Q: The target is a DUF982 domain-containing protein from Rhizobium, with this sequence: MCLPSGLTLINCVIHNVPFLECGSGNLVPAPGWVIIVVERNRTLHTIASAAEALDMLFTNWPVVSGTAFVLALEACAGTVSGAVTQEEAQSAFLAAAVEAKVAFRIA

The starting binder is this nanobody: EVQLVESGGGLVQPGRSLTLSCAASGSISNSQLFGWYRQAPGKQRELVAAIFDTKTNYADSVKGRFTISRDNAKNSIYLQMNSLRPEDTALYYCARLSGYRDGYDYWGQGTQVTVSS

Modelled complex:
Amino acid sequence: MCLPSGLTLINCVIHNVPFLECGSGNLVPAPGWVIIVVERNRTLHTIASAAEALDMLFTNWPVVSGTAFVLALEACAGTVSGAVTQEEAQSAFLAAAVEAKVAFRIA
Amino acid sequence: EVQLVESGGGLVQPGRSLTLSCAASGSISNSQLFGWYRQAPGKQRELVAAIFDTKTNYADSVKGRFTISRDNAKNSIYLQMNSLRPEDTALYYCARLSGYRDGYDYWGQGTQVTVSS
């Protein structure tokens, strides 16, 4: 893992992963969102916004029926309409990750 | 306050198809999150399909057989159920999932789907 801007803890999550994808350039999170790195299927995913979190919840999540999962869907979807802030959506997303036992680190 | 009314349930043979409809009392849009849930006797209610904008997701048990869709002009959400199996027998609910913002999700009264020979 190689993230150039102040993220030195990433590589400790994946010491058994045989291949790591390194992003080019700096990550720019949505205002109010702190970058989260999520491990799914031995691949690291950098989540920089509620929109990216929503995509992961819809396409690459291990459960579809948990209470925190549904609340995270609602919160992340709500940022598109402006009804929910990025900070609120991030909190809901992290609760869904805890519920689903999805490993993550906050950068 | 939005009201949701499901219809289209019934008794069908295995392998057949049904389309469920959910009529909303007010305007619906791409920025609202909707889902179909089902509850079989003695089981917890489970999310079957969800739709937001152009994105959809499905429970593993129905992937490839069920399709959720939304028609904003008709204020309606649909669930196309193909290749129905006896285990799909349940009371099916339409929901607008807004509990995070509003404190409440909005639920219909449900429509019964029974799949048996």
């Amino acid at each position: 893992m190689c993230l150039p801007s102040g993220l030195t803890l990433i590589n400790c999550v994946i010491h058994n992963v045989p291949f790591l994808e390194c992003g080019s350039g700096n990550l720019v999170p949505a205002p109010g969102w702190v970058i989260i790195v999520v491990e799914r299927n031995r691949t690291l995913h950098t989540i920089a916004s509620a929109a990216e979190a929503l995509d992961m919840l819809f396409t690459n999540w291990p459960v579809v029926s948990g209470t925190a999962f549904v609340l995270a869907l609602e919160a992340c979807a709500g940022t598109v309409s402006g009804a929910v802030t990025q900070e609120e959506a991030q909190s809901a997303f992290l609760a869904a990750a805890v519920e689903a036992k999805v490993a993550f680190r906050i950068a | 306050e939005v009201q949701l009314v499901e219809s289209g349930g019934g008794l069908v043979q295995p392998g057949r198809s049904l389309t469920l409809s959910c009529a909303a009392s007010g305007s619906i849009s791409n920025s609202q999150l909707f889902g179909w849930y089902r509850q079989a006797p003695g089981k917890q209610r489970e999310l079957v399909a969800a739709i937001f904008d152009t994105k959809t997701n499905y429970a593993d048990s129905v992937k490839g057989r069920f399709t959720i869709s939304r028609d904003n002009a008709k204020n309606s959400i649909y669930l196309q159920m193909n290749s129905l199996r006896p285990e799909d027998t349940a009371l099916y609910y339409c929901a607008r999932l807004s509990g995070y913002r509003d404190g409440y999700d909005y639920w219909g009264q449900g429509t019964q789907v029974t799949v048996s020979s």

How does it sit on the target?

A: Numbering sequentially along each chain, CDR2's Phe52 lies against target Leu54, Phe58, Ala77 and Val80. Binder Ala50, Lys55 and Asn57 also meet Phe58, and Lys55 forms a salt bridge with target Asp55. CDR1's Leu33 rests on target Leu73 and Glu74, while CDR3 gathers around that glutamate, with Tyr100 reaching across to target Val84 and Glu88. Every structure and outcome here reflects a computed view of the interface, not a laboratory measurement.

Q: Assume Leu97Asn is introduced in CDR3. Is binding predicted to drop?

A: Yes, it is predicted to drop. Leu97 lies against target Val70 and Glu74. Asparagine keeps Glu74 and hydrogen-bonds to its backbone, but loses Val70, suggesting that the bond cannot repay the lost hydrophobic contact. The starting design remains the incumbent, the best so far.

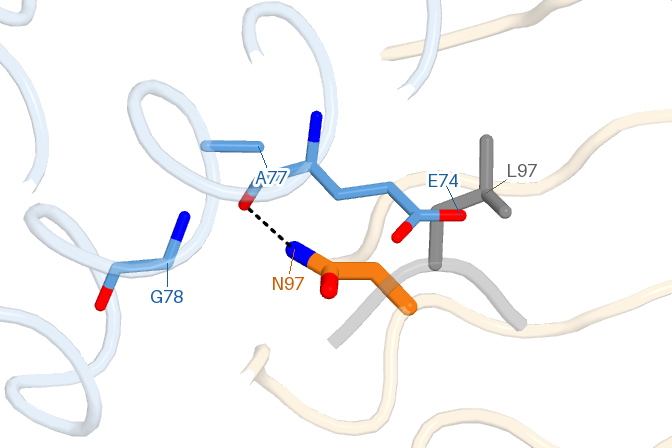
Leu97Asn near target Glu74, Ala77 and Gly78, with the old side chain gray, the new one orange and target residues blue. Only one of the repeated predictions is pictured each time, with dashes for its possible hydrogen bonds; the text counts only contacts that most of the models share.

Q: What happens to binding in the Thr56Leu mutant?

A: It is expected to stay put. Either side chain at this CDR2 position only grazes target Phe58, so the extra hydrophobic surface seems to go unused. Thr56 stays.

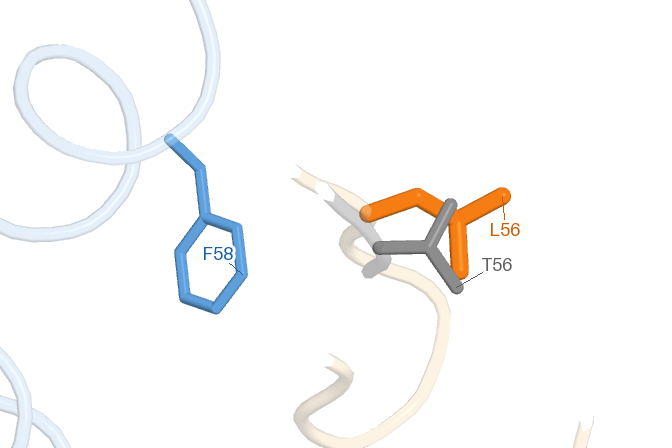
Thr56Leu beside target Phe58.

Q: Hypothetically, would Phe52Arg make the binder worse or better?

A: Far worse, by prediction. Phe52 occupies the hydrophobic patch of target Leu54, Phe58, Ala77 and Val80, and with arginine the binder cannot be placed reliably. A charged group is probably costly to bury there.

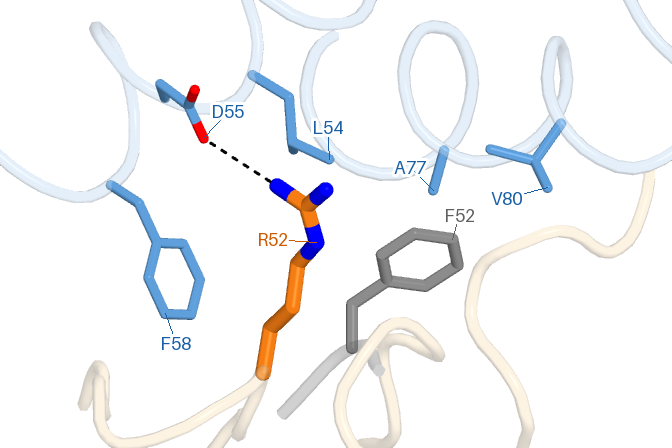
Phe52Arg with target Leu54, Asp55, Phe58, Ala77 and Val80.

Q: Could Gly99Gln, in CDR3, boost binding?

A: No, it is predicted to reduce binding. The backbone of Gly99 hydrogen-bonds to target Glu74, whereas glutamine loses that bond and only brushes Glu74 and Ala83. Glycine, flexible and without a side chain, may let the loop approach more closely.

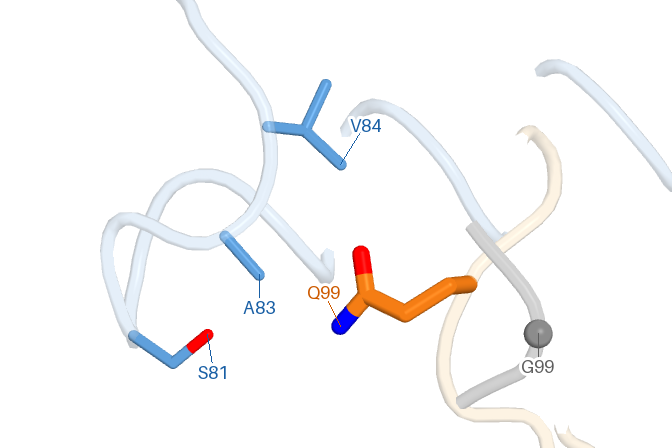
Gly99Gln with target Ser81, Ala83 and Val84.

Q: Would the nanobody bind better or worse after Gly99Leu?

A: Much worse, the prediction says. Glycine's backbone bond to target Glu74 gives way to a complex too uncertain to read contacts from. That fits the idea that there is little room here.

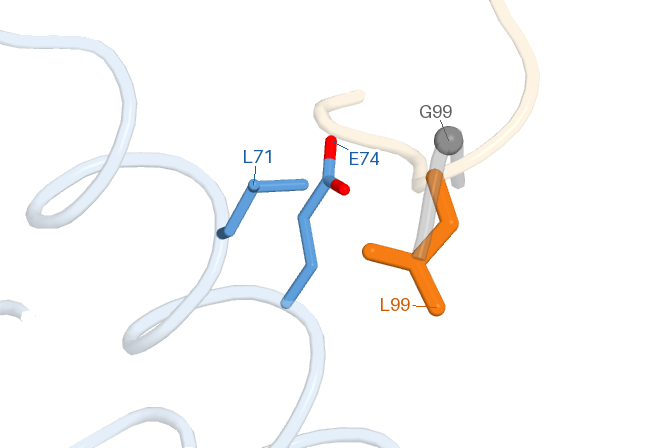
Gly99Leu with target Leu71 and Glu74.

Q: Compare the Phe52Tyr mutant with the incumbent: which binds more tightly?

A: The incumbent, by a wide predicted margin. Tyrosine adds only a hydroxyl, yet no dependable binding arrangement emerges. The nonpolar target patch around the ring may accommodate a polar tip poorly.

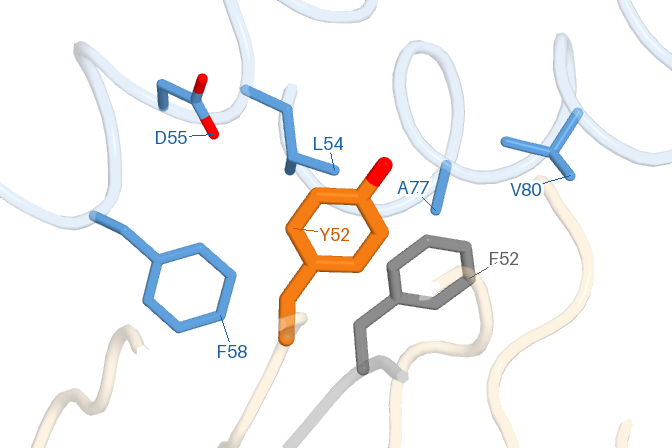
Phe52Tyr with target Leu54, Asp55, Phe58, Ala77 and Val80.

Q: Assume Ser31Leu is introduced in CDR1. Is binding predicted to drop?

A: No, it is predicted to rise. Serine hardly reaches target Ser81, while leucine settles against Val80, plausibly extending the hydrophobic contact that binder Phe52 makes. This mutant becomes the incumbent.

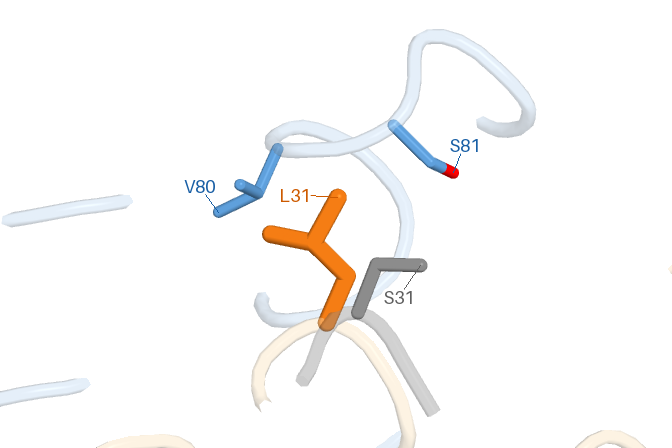
Ser31Leu with target Val80 and Ser81.

Q: What happens to binding with Leu31Val?

A: It is expected to stay level. Valine also rests on target Val80, so a smaller hydrophobic side chain appears sufficient. Leu31 is kept.

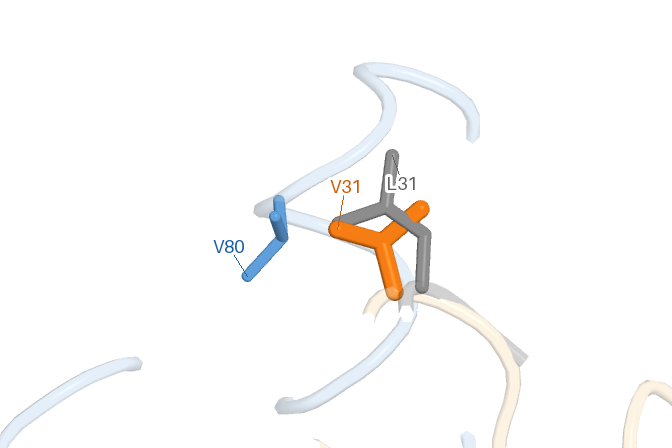
Leu31Val beside target Val80.

Q: Would Asn57Lys, in CDR2, make the binder worse or better?

A: Far better, as modelled. In the incumbent, Asn57 touches target Phe58 and hydrogen-bonds to the backbone of target Leu57. Lysine stretches along target Phe58, Val64 and Phe69 and bonds to the backbone of Trp61. Its hydrocarbon stem may suit these nonpolar surroundings better than a short amide does. Binder Tyr100 loses a hydrogen bond to the backbone of target Glu88, but the replacement is carried forward alongside Leu31.

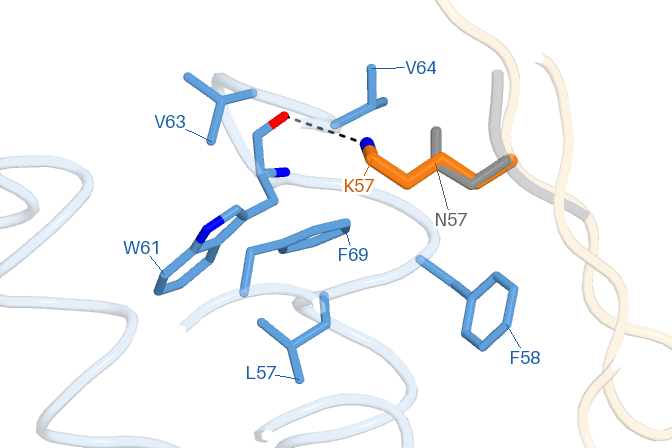
Asn57Lys with target Leu57, Phe58, Trp61, Val64 and Phe69.

Q: Could Phe52Tyr boost binding in this new background?

A: No, it is expected to reduce binding. This time tyrosine sits against target Leu54, Phe58 and Ala77, but lacks phenylalanine's contact with Val80. The improved surroundings may cushion the hydroxyl's cost without removing it, and Phe52 stays.

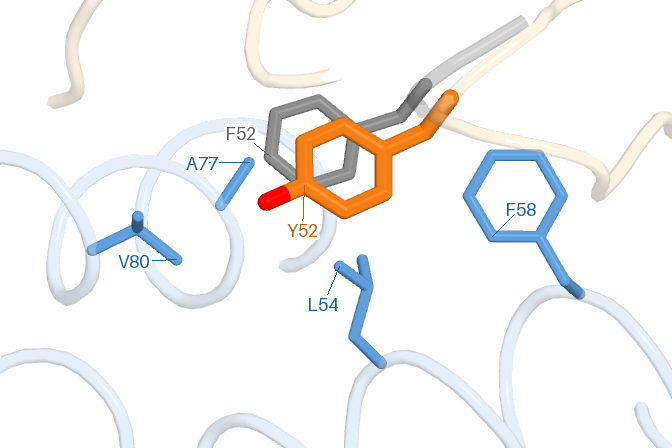
Phe52Tyr with target Leu54, Phe58, Ala77 and Val80.

Q: Would the nanobody bind better or worse after Gly99Glu?

A: It is expected to bind far worse. Glutamate only skims target Ser81 and Ala83, and the backbone bonds from binder positions 99 and 100 to target Glu74 both disappear. Tyr100 also leaves target Leu71, binder Leu33 trades Glu74 for Phe58 and Ala77, and binder Ala50 picks up Phe58. Added bulk probably displaces the loop, perhaps aggravated by repulsion from Glu74.

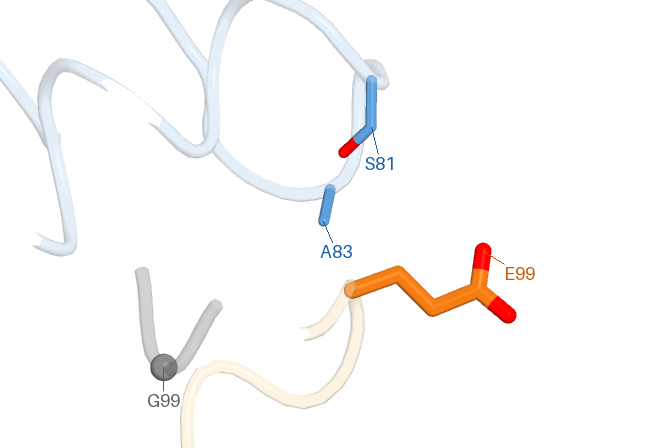
Gly99Glu with target Ser81 and Ala83.

Q: Which binds more tightly, the Asp105Thr mutant or the incumbent?

A: Neither; they look equivalent in the predictions. Asp105, in CDR3, puts a negative charge near target Glu74, and threonine turns that into a hydrogen bond. Meanwhile binder Arg101 loses contact with target Ala83, which might offset the benefit. Asp105 remains.

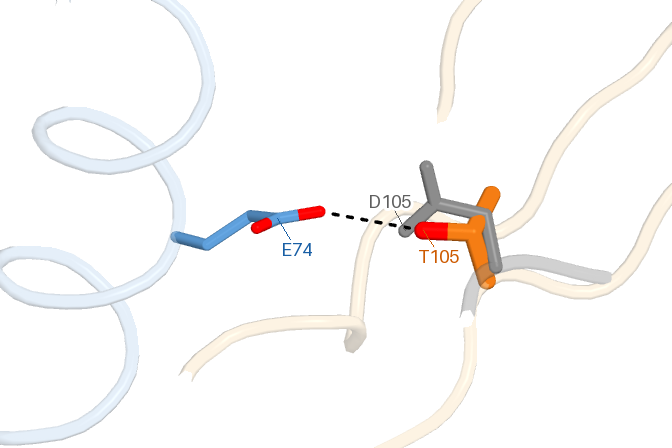
Asp105Thr beside target Glu74.

Q: Assume Lys57Asp is introduced. Is binding predicted to drop?

A: Yes, it is predicted to drop sharply. Lysine lies along target Phe58, Val64 and Phe69, whereas the aspartate mutant finds no convincing placement. A short, charged side chain probably fares badly against this nonpolar surface.

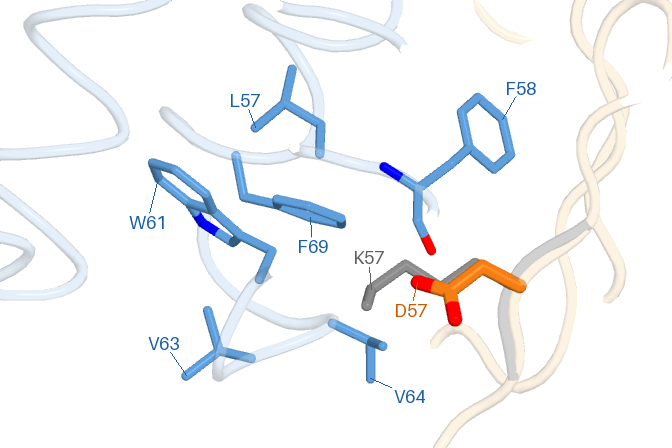
Lys57Asp with target Phe58, Trp61, Val64 and Phe69.

Q: What happens to binding in the Asp105Leu mutant?

A: It is predicted to go down a long way. The like-charge pairing with target Glu74 is gone, but leucine makes no lasting contact with the target, while binder Leu33 gains target Phe58 and Ala77. These contacts do not explain so large a loss.

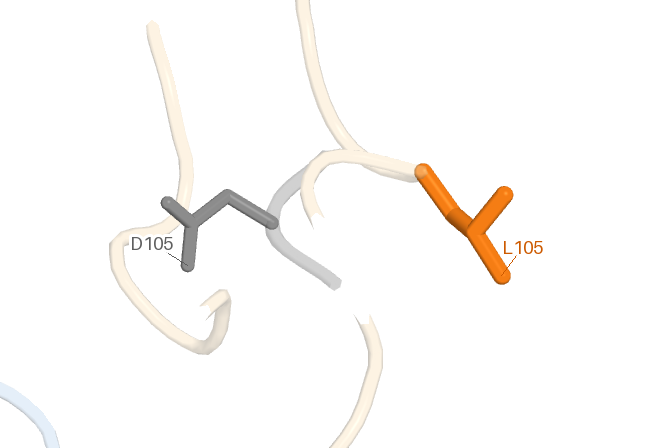
Asp105Leu, with no target residue close enough to be drawn.

Q: Hypothetically, would Lys57Phe make the binder worse or better?

A: Neither, by prediction. Phenylalanine covers target Phe58, Val64 and Phe69 as lysine does, without bonding to the backbone of Trp61. That suggests neither the bond nor the positive charge is essential. The incumbent keeps Lys57.

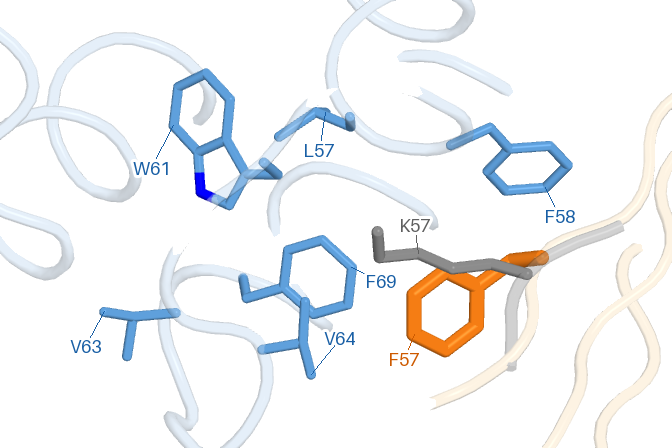
Lys57Phe with target Phe58, Trp61, Val64 and Phe69.

Q: Could Lys57Ala boost binding?

A: Yes, it is predicted to, and this mutant becomes the incumbent. Alanine keeps only target Phe58, giving up Val64, Phe69 and the bond to Trp61, so the contacts alone do not explain the gain. Taken together, the replacements here suggest that offering Phe58 nonpolar carbon, without a polar group close to the binder's backbone, matters more than reach.

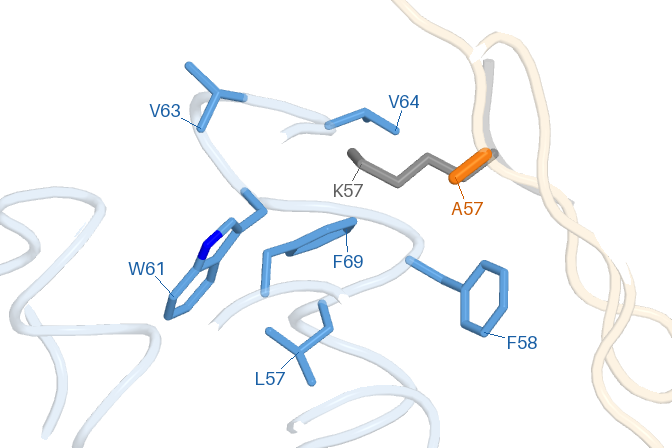
Lys57Ala with target Phe58, Trp61, Val64 and Phe69.

Q: Which design is best overall?

A: The one carrying Ser31Leu and Asn57Ala relative to the start: EVQLVESGGGLVQPGRSLTLSCAASGSISNLQLFGWYRQAPGKQRELVAAIFDTKTAYADSVKGRFTISRDNAKNSIYLQMNSLRPEDTALYYCARLSGYRDGYDYWGQGTQVTVSS

It is predicted to bind far better than the starting design, with a confidently modelled interface in which framework Leu47 also meets target Val64.

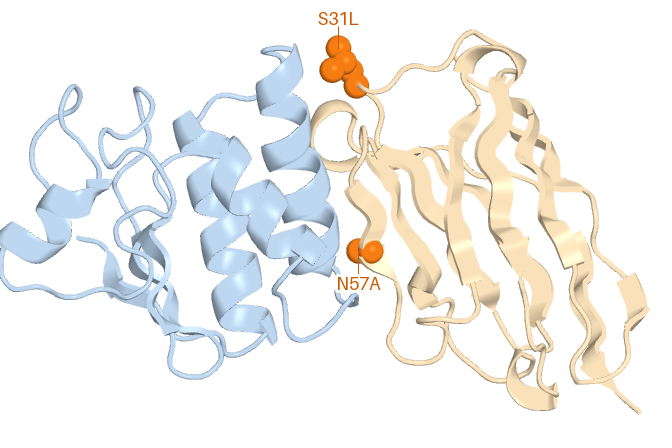
The final complex, with the target pale blue, the binder pale orange and the side chains from Ser31Leu and Asn57Ala as orange spheres.

Q: So what does this target want from a binder?

A: The predictions favor hydrophobic cover for its helical face. That means phenylalanine at binder position 52 against target Leu54, Phe58, Ala77 and Val80, leucine or valine at 31 against Val80, and leucine at 97 against Val70. At binder position 57, beside target Phe58, alanine does best, followed by lysine and phenylalanine. They also favor glycine at 99, where its backbone and that of Tyr100 bond to target Glu74. Binder Leu33 and Tyr100 contribute contacts too, though no mutant tests them.

The predictions argue against arginine or even tyrosine at 52, asparagine at 97, asparagine or especially aspartate at 57, and bulky side chains at 99. At 105 they accept a small polar residue, aspartate or threonine, and strongly disfavor leucine.